# Mutating a minibinder against a Streptomyces anti-anti-sigma factor

A leucine on a helix of the Streptomyces anti-anti-sigma factor offered a greasy knob for a binder to close around. An 80-residue, three-helix minibinder was modelled against it and the surrounding surface.

Target: MSHSAGSDDDRSTRVGRSSPESPEAVQYEFQGTQVVVAQGAYDPASITPLAVALRSVAEKHPRVVVDTVAVTFADSTFLNLLIGIHRTIDLRILAPPTQLRRLLELTGTDRVFKVYANLEDAVA

Starting binder: SPAEAFFAGLEEIQRRNRGRFSFEELLERMRESEEGARVARRAFEIFRAQIEGREPTEADREAQREFMRRFREVYREAYQ

A model of the two together, with the target as the first chain:
């Protein structure tokens, strides 16, 4: 009697809104401040793990650093999430890459968000 | 929120673009004319105030609607 382990290898590659390549967002504490790591390309189908992590931090902590060094694409979906967090706690943005910096500049949100080049400054 | 609604509208326009022009490219095209730049500057000034919790006035909402109309025109012209 063979028992299938329930592996859905072919089904896991089907196109959908949620991406299996976007696991729960990595987070850690540095000098008393929660850091949440954003990475890859963000759109409505991929944003949920980051959104869940950031909202969870915002419920429990007065500050969050979002490390954006590995973000390869962001649009209004990503900005809307950050706007929501900004309105609730002290949001800090660490190391935005060129495309994200450009988006912040074009929308003027670079004058709203606190942006830092390194982690030590972001948690000061 | 009003700020979130404004960006959702921009994303809808970009989706219809089907990736031919990025949001940034369309915004830069809009700013090439003096009038387009003025309309965009006003809309994003209002947007920043909304992020900081300031309630939009009717004049603010009209200014952002004008931005959306002009942004759609830029999109249409890019696809001629």
């Amino acid at each position: 009697m063979s028992h299938s382990a329930g592996s859905d290898d072919d089904r896991s590659t089907r196109v959908g809104r949620s991406s299996p390549e976007s696991p729960e967002a990595v987070q850690y504490e540095f000098q008393g401040t929660q850091v949440v790591v954003a990475q890859g390309a963000y759109d409505p189908a991929s944003i949920t793990p980051l959104a869940v992590a950031l909202r969870s931090v915002a419920e429990k902590h007065p500050r969050v650093v979002v490390d954006t060094v590995a973000v390869t694409f962001a649009d209004s979906t990503f900005l809307n999430l950050l706007i929501g967090i900004h309105r609730t706690i002290d949001l800090r943005i660490l190391a935005p890459p060129t495309q994200l910096r450009r988006l912040l500049e074009l929308t003027g949100t670079d004058r709203v968000f606190k942006v830092y080049a390194n982690l030590e400054d972001a948690v000061a | 929120s009003p700020a979130e609604a404004f960006f959702a509208g921009l994303e809808e326009i970009q989706r219809r673009n089907r990736g031919r022009f990025s949001f940034e490219e369309l915004l830069e095209r809009m700013r090439e004319s003096e009038e387009g730049a003025r309309v965009a500057r006003r809309a994003f000034e209002i947007f920043r105030a909304q992020i900081e919790g300031r309630e939009p006035t009717e004049a603010d909402r009209e200014a952002q609607r004008e931005f959306m109309r002009r942004f759609r025109e830029v999109y249409r012209e890019a696809y001629q």

All structures and outcomes here came from computation, and no affinity was measured.

That leucine, target L106, met binder helix 2. Binder helix 1 lay along target S76, L79 and N80, while helix 3 reached target I83, R87 and V112. Each step mutated the running best and was compared with it.

## The surface from target I83 to L106

The first step, F47L, replaced a helix 3 phenylalanine that rested on target I83 and T109. The mutation was predicted to leave the binder binding more tightly, and it was carried forward. The leucine made no lasting target contact, and the hydrogen bonds from binder R31 and E52 disappeared, while binder E11 gained contact with target T77. The smaller side chain may have let the helices settle differently, but the contacts did not explain the gain.

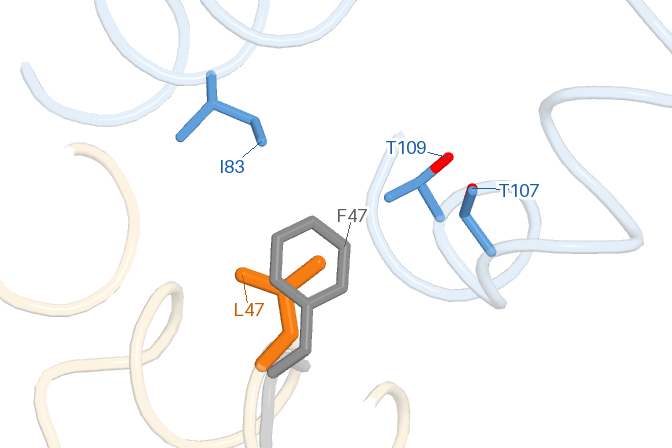
F47L near target I83, T107 and T109, with the old side chain gray, the new one orange and target residues blue. These views use one predicted model apiece and draw its polar contacts as dashes; the description keeps to bonds found in a majority of the models.

E24I changed a helix 2 glutamate that hydrogen-bonded to target Q99 and touched R102 and L106. Predicted affinity roughly held, and the running best stayed as it was. The isoleucine lay against target Q99 and L103, so nonpolar packing perhaps made up for the lost hydrogen bond.

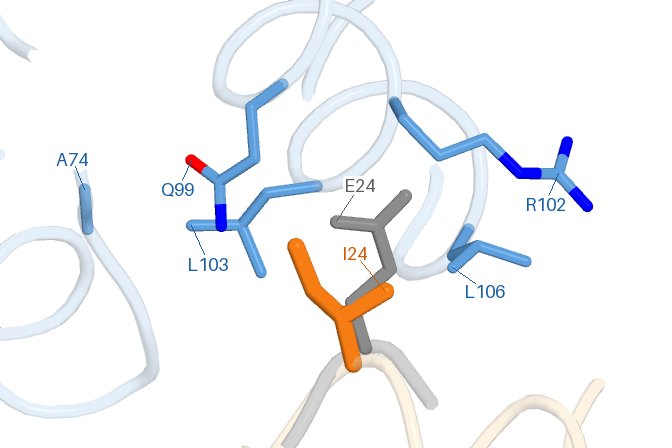
E24I beside target Q99, R102, L103 and L106.

## The inward faces of binder helices 1 and 3

F7N/S22I altered a helix 1 phenylalanine nestled against target S76, L79, N80 and I83, and a loop serine touching target F73. The predicted effect on binding was strongly unfavorable. The variant could not be placed reliably on the target. A small polar asparagine plausibly covered L79 and I83 poorly, though S22I may have contributed.

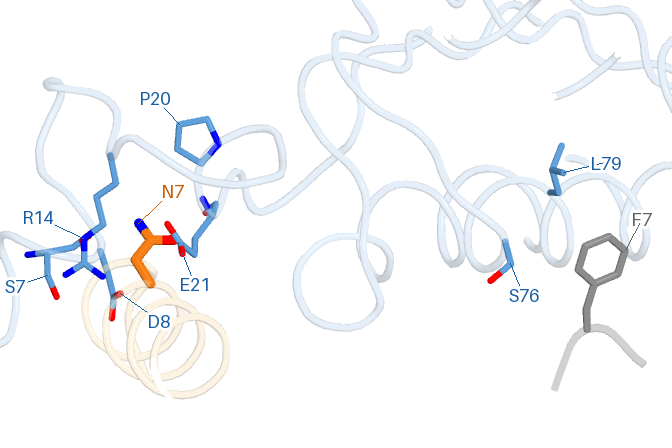
F7N laid onto the earlier design's pose, with target residues including S76 and L79.

F44Q/R48K changed two helix 3 residues: F44 touched target T107, and R48 lay against target V112 and the like-charged R111. The computed verdict was strongly unfavorable, and no dependable complex emerged. Since lysine kept the charge, losing the aromatic ring seemed the likelier cause, but neither mutation was tried alone.

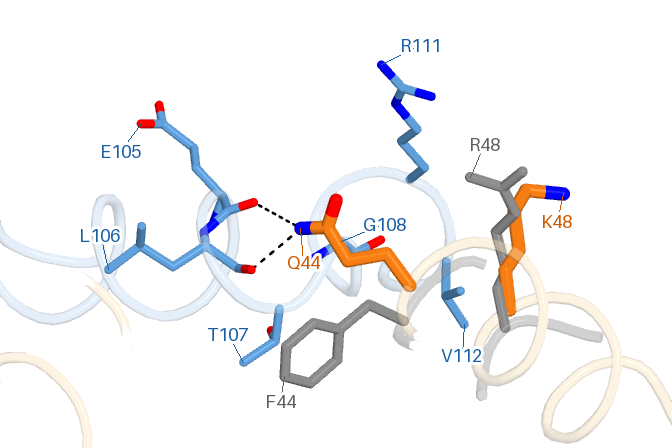
F44Q/R48K near target T107, G108, R111 and V112.

F44W/I51V enlarged the ring beside target T107 and trimmed an isoleucine that rested on target I83 and V112. In the prediction, the pair left the binder binding far less tightly, with its position uncertain. Crowding by tryptophan, a gap left by valine, or both could have been responsible.

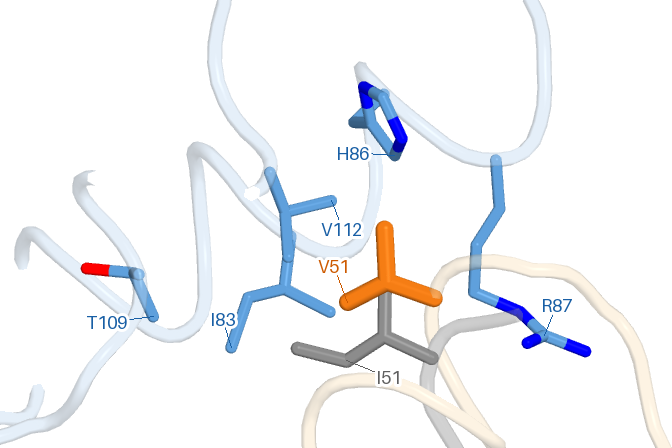
I51V among target I83, H86, R87 and V112.

F7S/R48W removed the ring over target L79 and I83 and replaced the arginine beside target R111 and V112. As a result, predicted affinity fell sharply. There was no trustworthy arrangement to inspect. This resembled the earlier pairing with a small polar residue at binder position 7, although the bulky tryptophan could also have interfered.

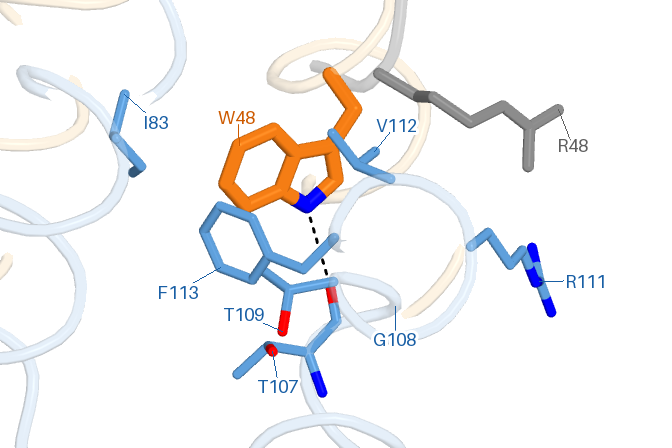
R48W near target G108, T109, R111 and V112.

F7M/R16Q put methionine in place of that same ring and changed a helix 1 arginine with no regular target contact. The computed effect on binding was favorable, and both mutations joined the running best. Binder M7 kept the contacts with target S76, L79, N80 and I83, Q16 stayed off the interface, and binder E11 gained a hydrogen bond to target N80. A flexible hydrophobic chain may have suited this partly polar patch, though the charge removed by R16Q could also have mattered.

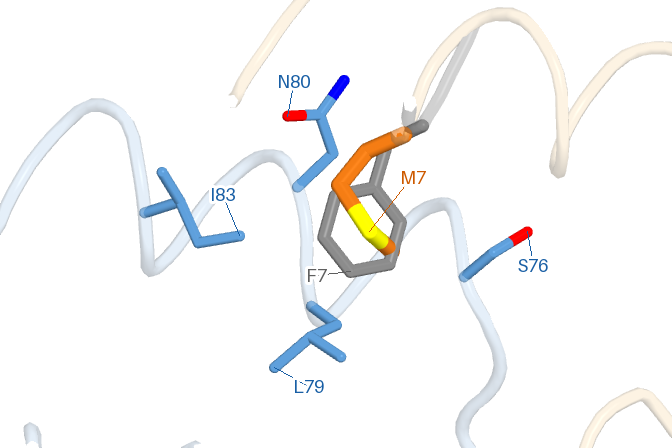
F7M against target S76, L79, N80 and I83.

## The rim and the residues behind it

R31E reversed the charge of a helix 2 arginine lying near target R102. When its binding was modelled, the call was strongly unfavorable. The glutamate found no stable partner on the target, and binder F23 lost contact with target S76. Removing an apparent repulsion thus produced no salt bridge. The new acid may instead have repelled nearby binder glutamates such as E28.

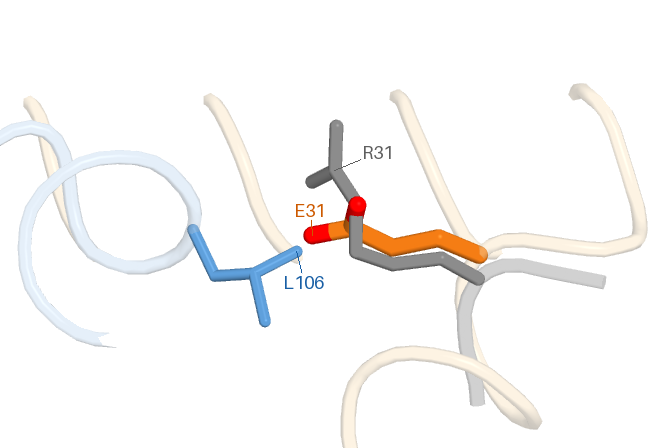
R31E near target L106.

E4T/Q50Y replaced a helix 1 glutamate that grazed target N80, I83, G84 and R87, and a helix 3 glutamine with a backbone hydrogen bond to R87. The binder was expected to bind far less tightly afterward. Its new tyrosine kept that bond, added another to R87 and leaned on I83 and R87. However, binder T4 made no lasting contact, binder S1 left R87, and F23 left target S76. These losses may have outweighed the tyrosine's gains, but the two mutations were not separated.

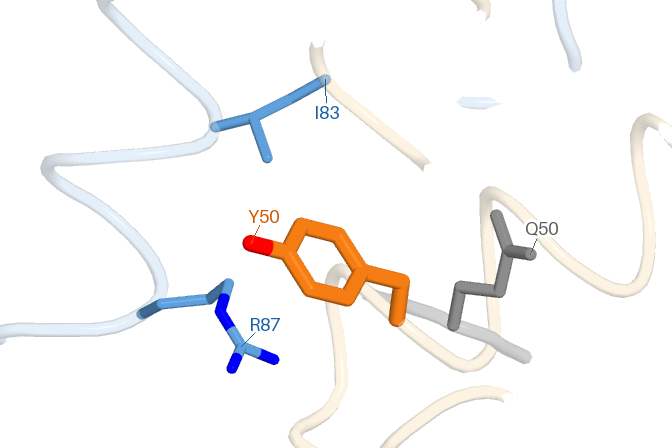
Q50Y beside target I83 and R87.

L26V shortened a helix 2 leucine that had no consistent contact with the target. Predicted affinity increased, and the mutation was kept. The valine also stayed off the target, but binder Q14 and the backbone of F23 gained hydrogen bonds to target D75. Repacking within the binder probably brought those groups into position.

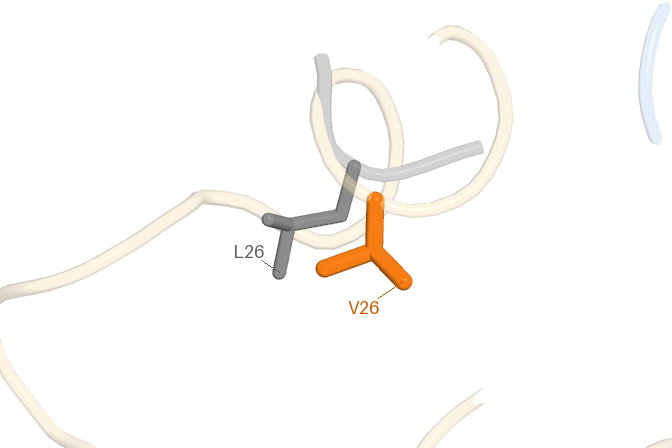
L26V, with no target residue close enough to be drawn.

## The polar patches at target S76 and Q99

E11D shortened a helix 1 glutamate that lay on target S76 and T77 and hydrogen-bonded to N80. Its modelled effect on binding was unfavorable. The aspartate bonded to S76 and T77 but no longer to N80, suggesting that the same charge was not enough without the reach.

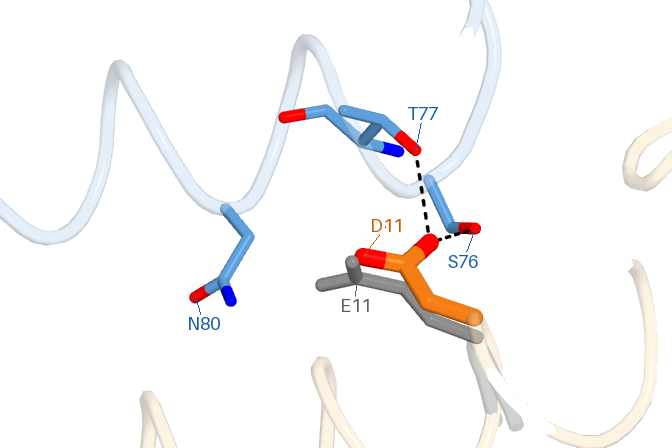
E11D beside target S76, T77 and N80.

Q14N/E24I changed a helix 1 glutamine hydrogen-bonded to target D75 and S76, along with the glutamate that bonded to target Q99 and touched L106. The computed call for the pair was unfavorable. Binder I24 rested on target Q99, L103 and L106, while N14 lost hold of the target and the F23 backbone bond to target D75 vanished. Asparagine was probably too short to sustain this polar network.

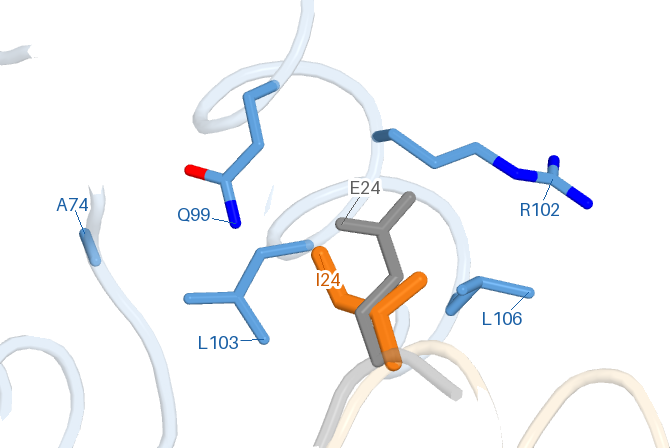
E24I, from Q14N/E24I, near target Q99, L103 and L106.

E24I/A43G combined the same change beside target Q99 and L106 with mutation of a helix 3 alanine that lacked steady target contact. Together they were predicted to leave the binder binding far less tightly. Binder I24 packed as in the previous step, and L47 now touched target I83 and T109. Binder E11 traded its bond with target N80 for one to the T77 backbone, and binder F23 lost its bond to target D75. Glycine, a poor helix former, may have loosened helix 3 and shifted the interface.

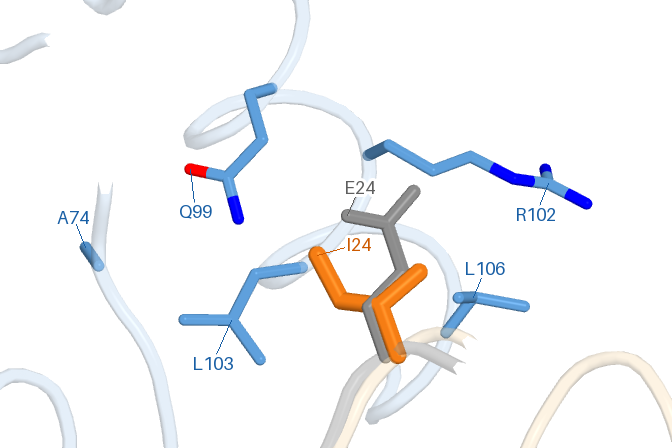
E24I, from E24I/A43G, near target Q99, L103 and L106.

E24I was then made alone, again replacing the glutamate bonded to target Q99. Computed affinity stayed about level, and the running best kept E24. The isoleucine touched target Q99, R102, L103 and L106, apparently an even trade. This pointed to Q14N and A43G as the main liabilities in the two preceding steps.

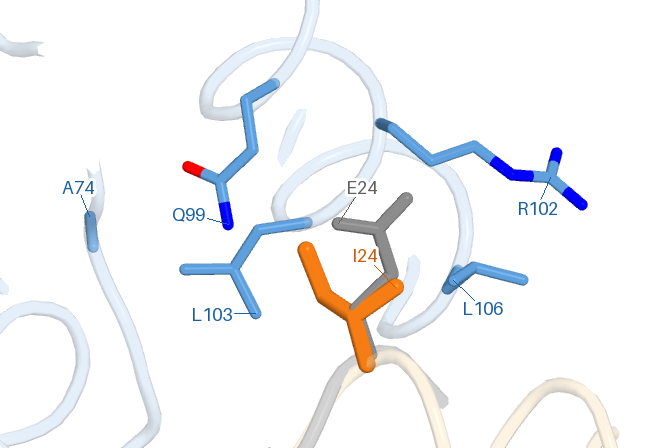
E24I alone, beside target Q99, R102, L103 and L106.

## Along the target helix from S76 to R87

E11P replaced the glutamate that spanned target S76, T77 and N80. The predicted effect on binding was unfavorable. Proline only brushed target P44, S76 and T77, although binder L10 gained contact with S76. The ring could not supply the hydrogen bond to N80 and may have distorted helix 1.

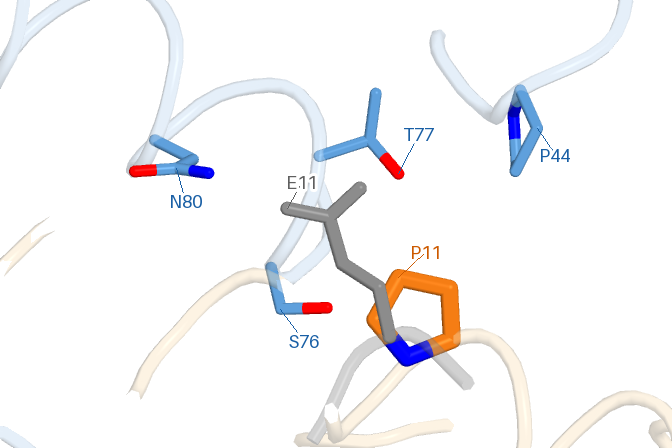
E11P near target P44, S76, T77 and N80.

I51Q put an amide where isoleucine had rested on target I83, H86 and V112. The modelled verdict was strongly unfavorable, and the binder had no reliable placement. This largely nonpolar patch likely needed a hydrophobic partner.

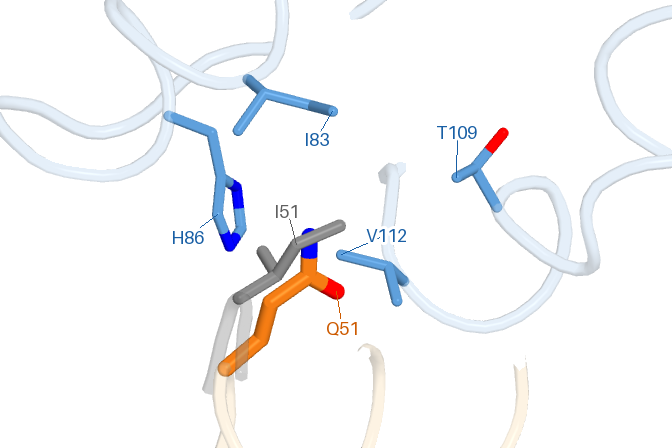
I51Q laid onto the earlier design's pose, among target I83, H86, T109 and V112.

E11Y swapped the glutamate beside target S76, T77 and N80 for an aromatic residue. It was expected to leave the binder binding far less tightly. The tyrosine touched target P44 instead of those polar residues, probably because the ring fitted poorly among them.

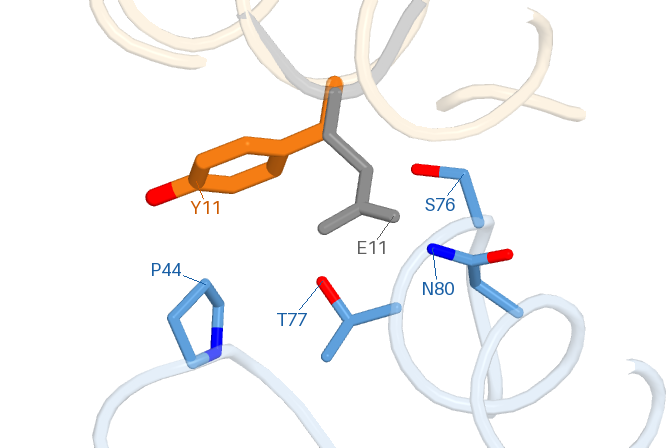
E11Y near target P44, S76, T77 and N80.

## The whole interface

The overall best design carried F7M/R16Q/L26V/F47L. It was predicted to bind far better than the starting binder, with a confidently modelled interface.

Final binder: SPAEAFMAGLEEIQRQNRGRFSFEEVLERMRESEEGARVARRAFEILRAQIEGREPTEADREAQREFMRRFREVYREAYQ

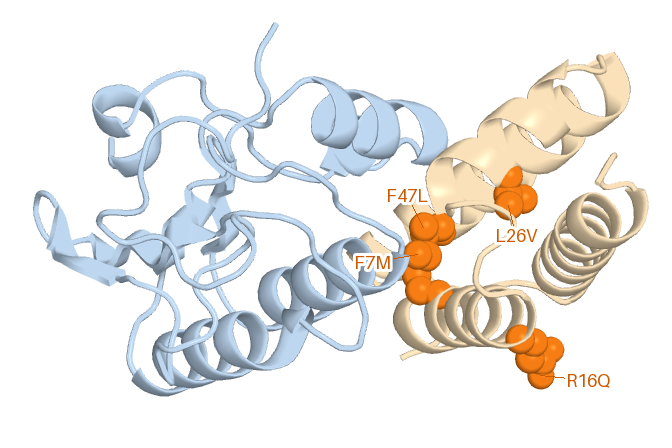
The final complex, with the target pale blue, the binder pale orange and side chains that differ from the start as orange spheres.

The predictions favored hydrophobic side chains at the center: methionine at binder position 7 over target L79 and I83, and isoleucine at 51 against target I83, H86 and V112. Binder F44 stayed on target T107, though its replacements were tried only in pairs. Binder F23 and L27 covered target L103, L106 and T107, and binder E28 formed a salt bridge with target R102, but these positions were never varied.

At the polar patch formed by target D75, S76, T77 and N80, the predictions favored long hydrogen-bonding side chains, namely binder E11 and Q14. Position 24 accepted either glutamate or isoleucine. Just behind the interface, the smaller V26 and L47 were preferred even without steady target contact.

The predictions argued against glutamine at binder position 51, glutamate at 31, and aspartate, proline or tyrosine at 11. Less directly, paired mutations counted against small polar residues at 7, asparagine at 14, glycine at 43 and the combination E4T/Q50Y.